# Minibinder design against a DinB-like domain-containing protein from Bacilli

Target sequence: MNKKEMLLEECETSLAALLNRINSIPTRKRSLSIEADQRDKNFRDVLMHVCEWQAMLERWYREGMDGDLPAMPAPGYKWRDLALLNQQIWTNYQDVTLHHALKKLKLSHARVIRLIECHTNEELTTKKHFKWTKSSDLYTYFAANTFQHYRWALKACDIIALKIEKNIRMEKVK

Starting binder: MNKPYEELFKIFEAFEKKYDGITEEQADRMLEEAGFFAFLMEIASEEELEALIEEFKEKLEEIVEEDQ

In silico complex, binder last:
């Protein structure tokens, strides 16, 4: 398999693993927030973080392919401002339900997959081919915001799920 | 946390000291790379971290070499 084919396969398997972990928690407990030393307290927080980063990727792509240099990572934020940006993203999505976050992620994933499919393996993996990706390639940007971010999300969701599972066990002992 | 950025920033500072005469434009590009690589490091596995750091160092050298 070339890198494009591996990227598409990794996107599918990593998203499935993430969704399976969330779905392993009973529906009545899926929206619980945990107490933890981390920004993201529930599954919705993790999913909307990934969704927003994919929305930013889609904007970079759209503007960059139109010949502009997009403000990266976001207007008003430099890459050195990641912690501040990520906290703002968390703040912005506190009113989104888990149900809507799941729907948004699946739709966002489908859109990014279509963008990947529009490029040849050579276009994805040629460094400095597009001005907006600077010294890197499309592969790096797509991989970071798909399967690598889904793997990160799975780890974050596993922490949340383990605490929910402990809560469930404590309820059965009572 | 911003530990990946702090690590890459220290690498940038050492590089800046080594290559006297780095322009403000070059420094801005290097810090932009540091932020981007910090993002990549936050979502990477531990096995990938060393390779990302080395790639970052290579990007710093590319920025200087392209403009000189």
């Amino acid at each position: 398999m070339n890198k494009k084919e591996m990227l598409l396969e990794e996107c599918e398997t990593s998203l499935a693993a993430l969704l399976n972990r969330i779905n392993s928690i009973p529906t009545r407990k899926r929206s619980l927030s945990i107490e933890a030393d981390q920004r993201d307290k529930n599954f919705r927080d993790v999913l909307m973080h990934v969704c927003e980063w994919q929305a930013m990727l889609e904007r970079w792509y759209r503007e960059g392919m139109d010949g502009d240099l997009p403000a990266m990572p976001a207007p008003g934020y430099k890459w050195r401002d990641l912690a501040l940006l990520n906290q703002q993203i968390w703040t912005n999505y506190q009113d989104v339900t888990l149900h809507h976050a799941l729907k948004k992620l699946k739709l966002s994933h489908a859109r990014v997959i279509r963008l990947i499919e529009c490029h040849t393996n050579e276009e994805l993996t040629t460094k400095k081919h597009f001005k907006w990706t600077k010294s890197s390639d499309l592969y790096t940007y797509f991989a970071a915001n798909t399967f690598q971010h889904y793997r990160w999300a799975l780890k974050a969701c596993d922490i949340i799920a383990l605490k929910i599972e402990k809560n469930i066990r404590m309820e059965k002992v009572k | 946390m911003n530990k990946p950025y702090e690590e890459l920033f220290k690498i940038f500072e050492a590089f800046e000291k080594k290559y006297d005469g780095i322009t403000e434009e070059q420094a801005d590009r290097m810090l932009e790379e540091a932020g981007f690589f910090a993002f990549l490091m936050e979502i990477a596995s531990e096995e990938e971290l060393e390779a990302l750091i080395e790639e970052f160092k290579e990007k710093l050298e590319e920025i200087v070499e392209e403009d000189q």

All structures and binding effects described here were predicted by computation, not measured.

## Round 1

F39W enlarged a ring on binder helix 2 that lay against the target's W53, W79, A144 and H149. For this binder, the substitution was predicted to hinder binding. The tryptophan reached W60 and L82 but left H149, suggesting that the larger ring sat differently in this pocket.

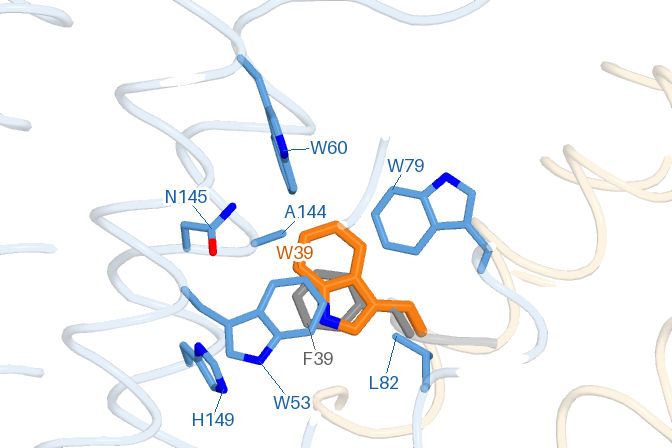
F39W near target W53, W60, W79 and H149, with the old side chain gray, the new one orange and target residues blue. In every panel, a dashed line is a polar contact in that particular model; the text follows the consensus of the predictions, so the two can differ.

## Round 2

E32A, L40F and E55D were combined. Binder E32 had touched target W79 and formed a salt bridge with K134, L40 had rested on T140, and E55 had grazed K127. Scored against the parent sequence, the variant was predicted to bind far worse. It could not be placed reliably on the target, so lost charge pairing and crowding near T140 remained only possibilities.

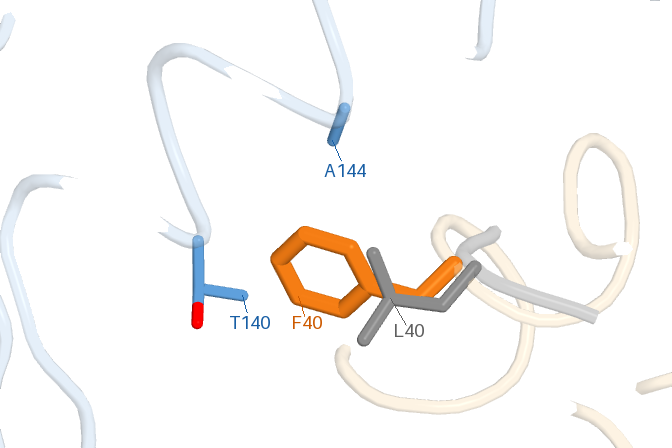
L40F beside target T140 and A144.

## Round 3

This round introduced E32D, F36Y, A38V and E55V. Binder F36 had packed against target W79, T140 and Y141, and E32 against W79 while pairing with K134. A38 and E55 had only brushed L82 and K127, respectively. The modelled interface was plausibly far less stable. No dependable binding geometry emerged to show which substitution mattered.

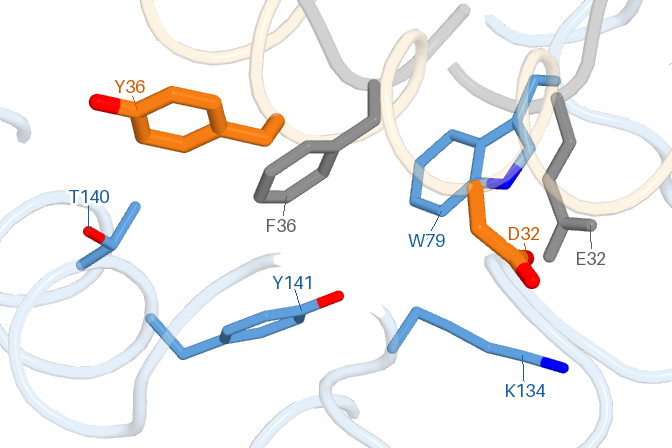
F36Y and E32D among target W79, K134, T140 and Y141.

## Round 4

I43L altered a helix 2 side chain that lay against target A144, Q148, H149 and W152. Relative to the parent sequence, it seemed in the predictions to favor complex formation, and it was carried forward. Leucine kept A144, H149 and W152 while moving off the polar Q148. Branching one carbon farther from the backbone may have fitted this patch better, and leucine generally suits helices.

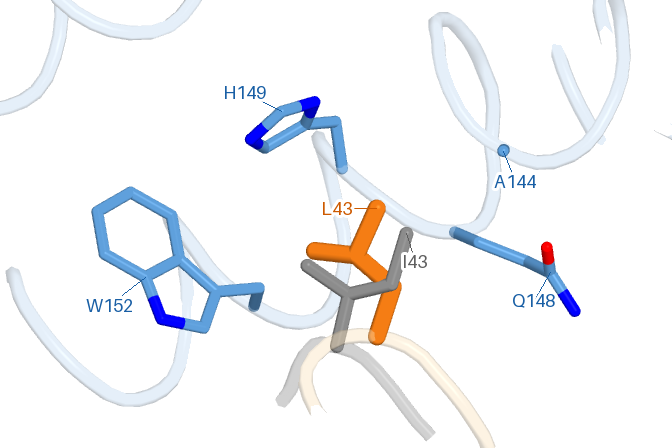
I43L with target A144, Q148, H149 and W152.

## Round 5

F36V, L43M and E55S were tried together. In the parent sequence, F36 touched target W79 and Y141, L43 touched A144, H149 and W152, and E55 formed a salt bridge with K127. Much predicted affinity was lost as a result. The complex was too uncertain to interpret, although removing an aromatic ring and a charge together could have contributed.

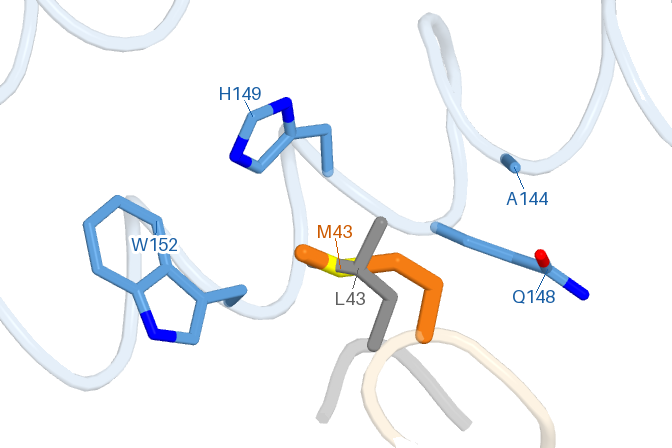
L43M near target A144, H149 and W152.

## Round 6

The substitutions were E25K, E32D and A44G. Binder E32 had packed against target K78 and W79, hydrogen-bonded to the W79 backbone and paired with R80. E25 had no steady partner, and loop residue A44 skimmed Q148. The predictions marked this as probably a neutral change, and it was not kept. D32 gave up the R80 salt bridge but held its other contacts, perhaps enough to preserve the fit.

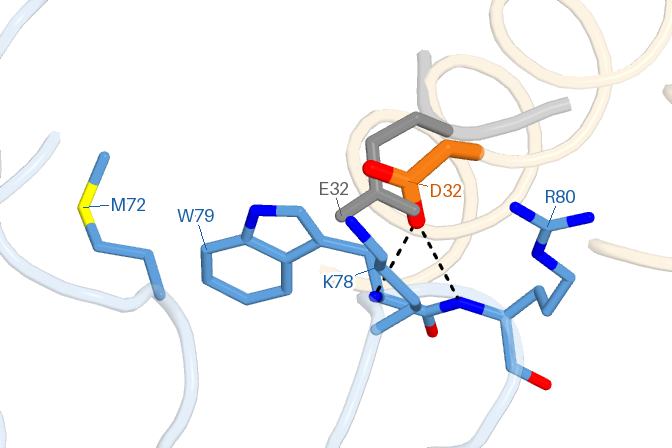
E32D beside target K78, W79 and R80.

## Round 7

L31I, E32D and F39W all fell on helix 2. Binder L31 had grazed target R80, E32 had engaged the K78–R80 loop, and F39 had lain against W53, W79, L82 and A144. For this binder, the combination was predicted to help binding, and it became the parent sequence.

I31 packed against target R80, while D32 paired with it and hydrogen-bonded to the W79 and R80 backbone. W39 added W60 and N145, and the unchanged binder D28 gained a salt bridge with K78. Since F39W alone had fared worse in round 1, tryptophan may have depended on L43 or the altered loop contacts. No substitution could be credited individually.

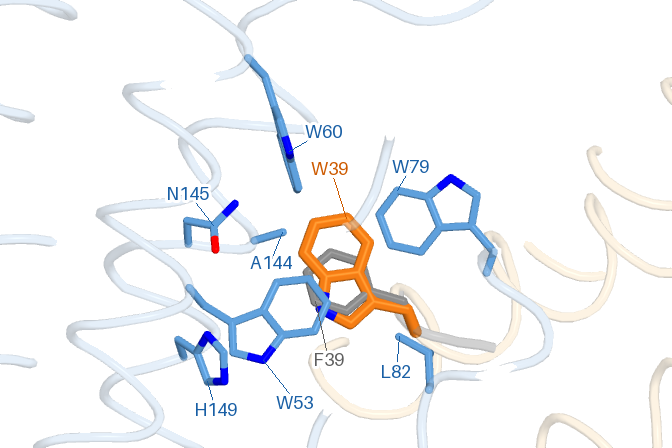
F39W among target W53, W60, W79, L82, A144 and N145.

## Round 8

This variant carried D32T, F36W, W39I and K59L. Binder D32 had held the target's W79–R80 segment, F36 had touched W79 and Y141, W39 had filled the tryptophan-lined pocket, and K59 had brushed S135. Against the parent sequence, its computed binding was judged far worse.

The binder shifted. W36 spread onto target W60, T140 and A144, and L59 met S135, but I39 retained only W79 and L82. T32 moved to K134, and D28 lost K78 and R80. The new packing apparently could not offset an underfilled pocket and a released loop.

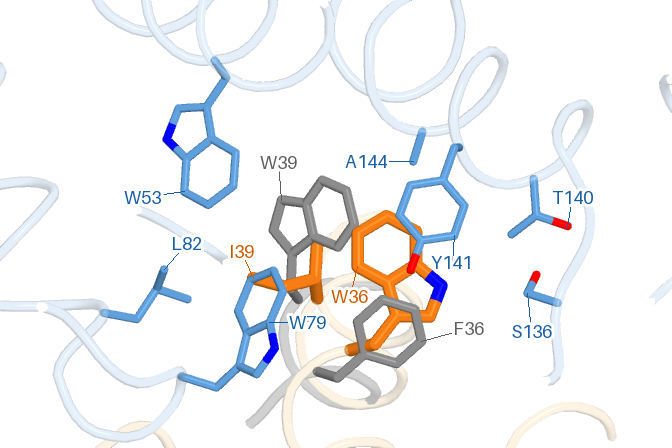
W39I and F36W near target W53, W79, L82 and Y141.

## Round 9

F36S replaced the binder ring that lay against target W79 and Y141. The predicted interface was plausibly much less stable. Serine touched only W79, although binder W39 picked up Y141. A small polar side chain probably could not supply the nonpolar surface these aromatic residues needed.

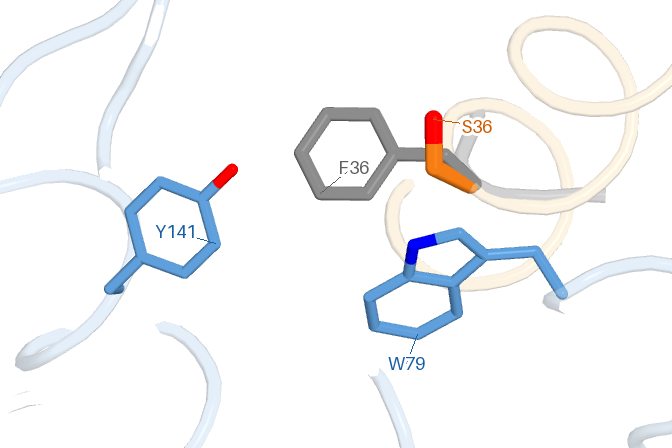
F36S with target W79 and Y141.

## Round 10

F36M came with A44L, E48S and K59S. Binder F36 had contacted target W79 and Y141, E48 had hydrogen-bonded to Q148, and A44 and K59 had lightly touched Q148 and S135, respectively. Relative to the parent sequence, the set seemed to strongly disfavor modelled complex formation.

L44 packed against target Q148, but S48 lost that partner, M36 missed Y141, I31 left R80 and D32 lost its salt bridge. The missing ring was a plausible contributor, as in round 9, but was not isolated here.

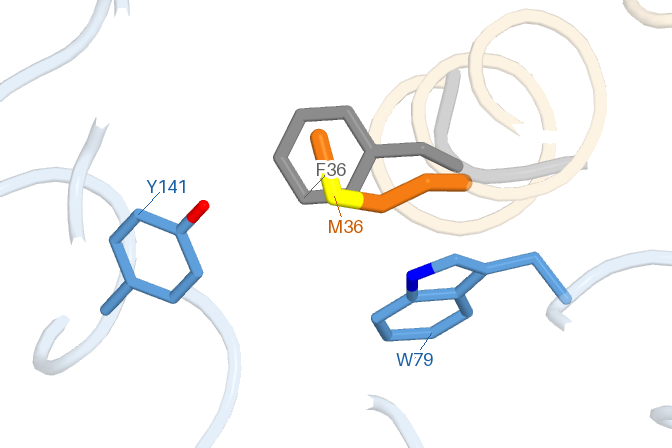
F36M beside target W79 and Y141.

## Round 11

L43K put a charge where leucine had met target A144, H149 and W152. As a result, predicted affinity was lost. Lysine lay along Q148 and H149, away from A144 and W152, which suggested that a flexible, charged side chain covered this patch poorly.

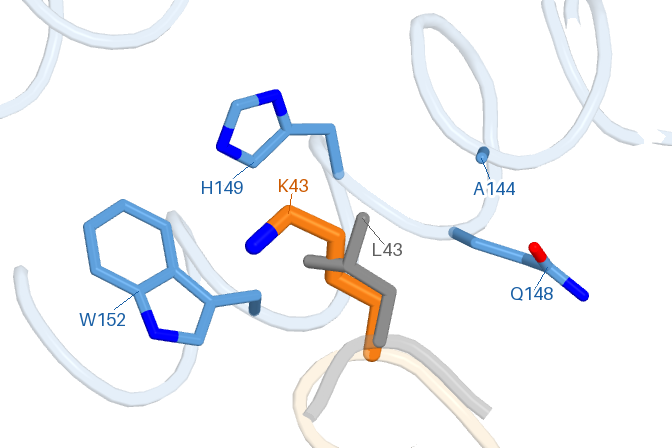
L43K among target A144, Q148, H149 and W152.

## Round 12

R29K, S45E and E54Q changed binder residues that had no steady contact with the target. The computed verdict was probably a neutral change, and the parent sequence stayed. Loop residue E45 formed salt bridges with target R151 and K155, while K29 and Q54 remained unengaged. Exposed charge pairs may have added little because water competes for them.

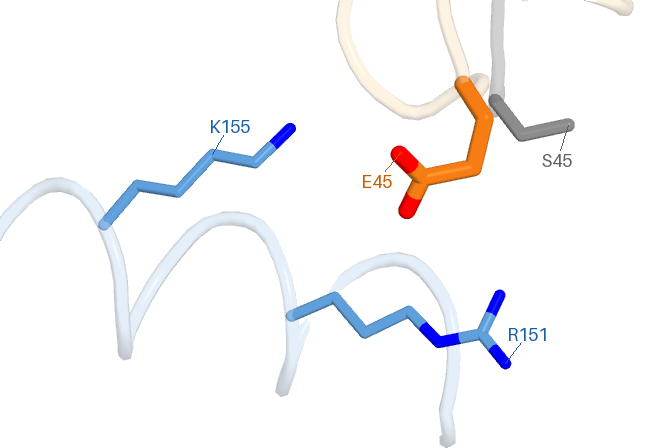
S45E with target R151 and K155.

## Round 13

L43M, now on its own, replaced the leucine against target A144, H149 and W152. For this binder, it was predicted to hinder binding. Methionine kept A144 and H149 but exchanged W152 for Q148. Being nonpolar was apparently not enough, and a branched shape that reached W152 seemed to matter.

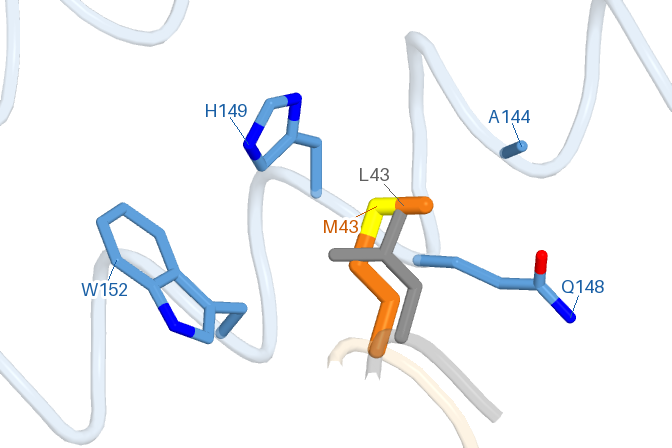
L43M beside target A144, Q148, H149 and W152.

## Round 14

N2S, Y5F, D20P and A27K were introduced together. Of the original residues, only Y5 on helix 1 reached the target, grazing R80. Scored against the parent sequence, the variant was predicted to bind better, and all these substitutions were retained.

F5 packed against target R80, while the other new residues made no steady contact. Dropping the hydroxyl may have let the ring settle against the arginine, but effects on the binder's own fold, such as proline stiffening a loop, could also have contributed.

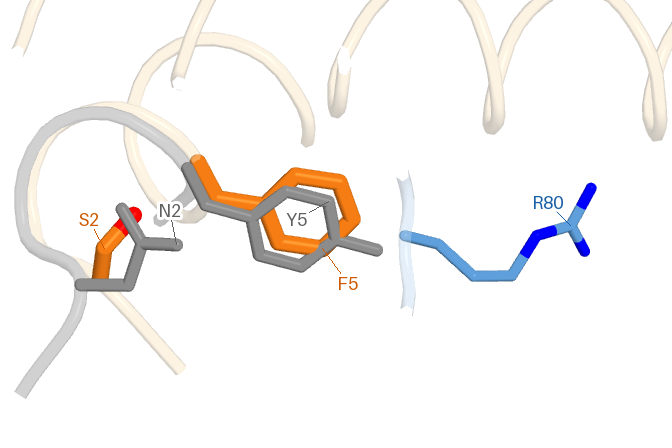
Y5F and N2S, shown with target R80.

## Round 15

The substitutions were D28W, I31Q, L43H and E55Q. Binder D28 had formed salt bridges with target K78 and R80, I31 had packed against R80, L43 had covered A144, H149 and W152, and E55 had paired with K127. The modelled interface was plausibly far less stable.

W28 rested on K78 and Q31 hydrogen-bonded to R80, but the salt bridges from positions 28 and 55 disappeared. H43 kept H149 and W152 while trading A144 for Q148. Lost charge pairing and a more polar residue at 43 may both have counted.

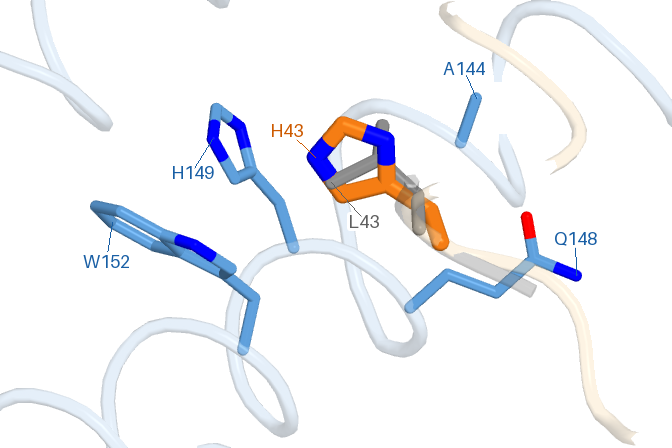
L43H near target A144, Q148, H149 and W152.

## Round 16

D32L, L43S and E62Y were combined. Binder D32 and E62 had paired with target R80 and K128, respectively, and L43 had occupied the W152 patch. Relative to the parent sequence, they seemed in the predictions to greatly disfavor complex formation. No trustworthy arrangement was found, so the effects of removing charge and nonpolar bulk could not be separated.

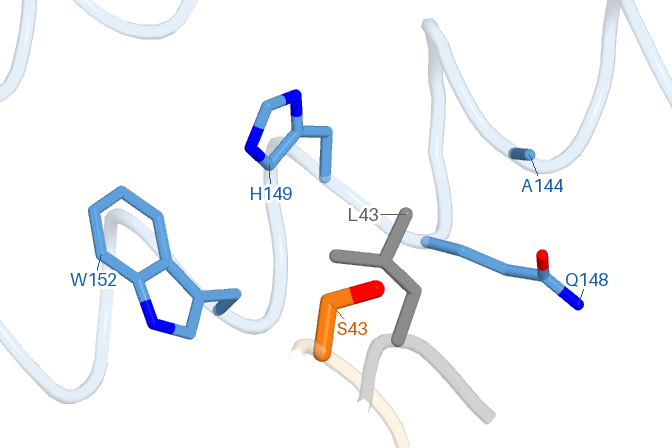
L43S near target A144, H149 and W152.

## Round 17

This round brought D28N, I31R and E55S. Binder D28 had paired with target K78 and R80, I31 had lain against R80, and E55 had paired with K127. Predicted affinity was lost as a result.

N28 hardly reached R80, S55 had no steady partner, and binder F5 came off R80, though R31 still packed there. Removing acids and adding an arginine probably suited these positively charged target loops poorly.

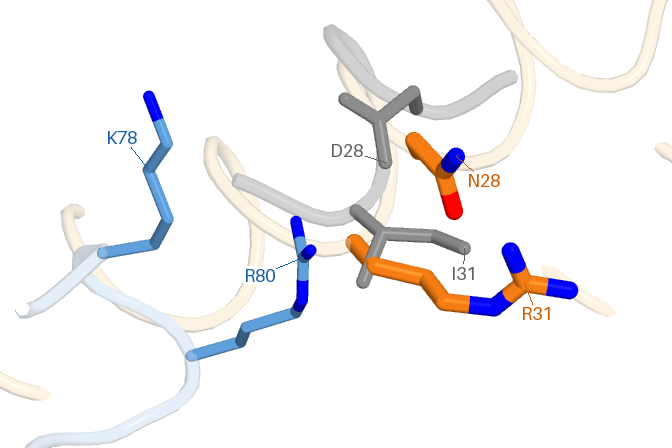
D28N and I31R beside target K78 and R80.

## Round 18

L43S alone shortened the side chain that met target A144, H149 and W152. The variant was computed to be probably a worse binder. Serine touched only Q148, and binder K59 slipped off S135. Leaving the nonpolar patch uncovered was the likely cost.

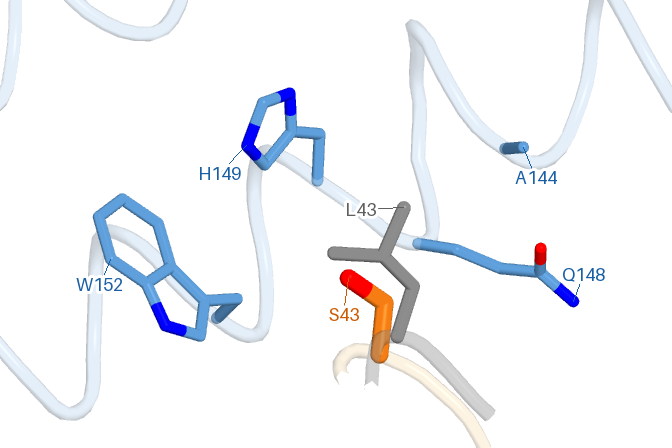
L43S with target A144, Q148, H149 and W152.

## Final design and what the target favors

The best design came from round 14 and carried N2S, Y5F, D20P, A27K, L31I, E32D, F39W and I43L. It was predicted to bind far better than the starting binder, with a confidently modelled interface.

Final binder: MSKPFEELFKIFEAFEKKYPGITEEQKDRMIDEAGFFAWLMELASEEELEALIEEFKEKLEEIVEEDQ

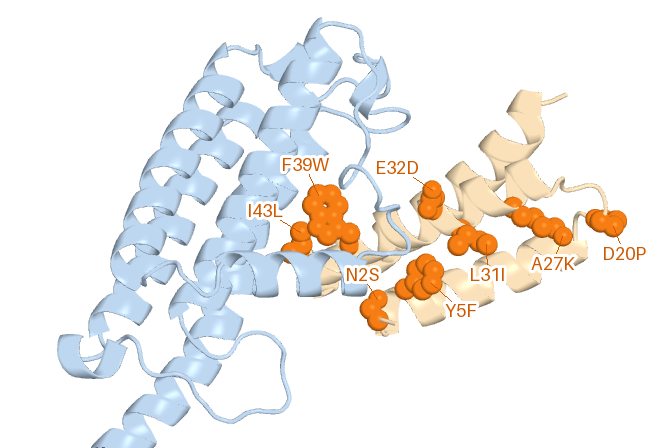
The whole final complex, with the target pale blue, the binder pale orange and side chains that differ from the start as orange spheres.

The predictions favored a nonpolar face on binder helix 2: phenylalanine at 36 against target W79 and Y141, and leucine at 43 against A144, H149 and W152, with L40 resting on T140. Position 39 suited a large aromatic in the pocket of W53, W60, W79 and L82, although tryptophan came out ahead only alongside other substitutions.

Around that core, the favored design set acids against the target's basic loops: D28 with K78 and R80, D32 with R80, E55 with K127 and E62 with K128. Binder F5 and I31 added nonpolar packing on R80. The evidence for these positions came only from combined substitutions.

The predictions argued against serine at 36 and against lysine, methionine or serine at 43. Every variant that replaced F36 or removed one of those acids also fared worse, usually with other changes present, while extra salt bridges from position 45 brought no evident gain.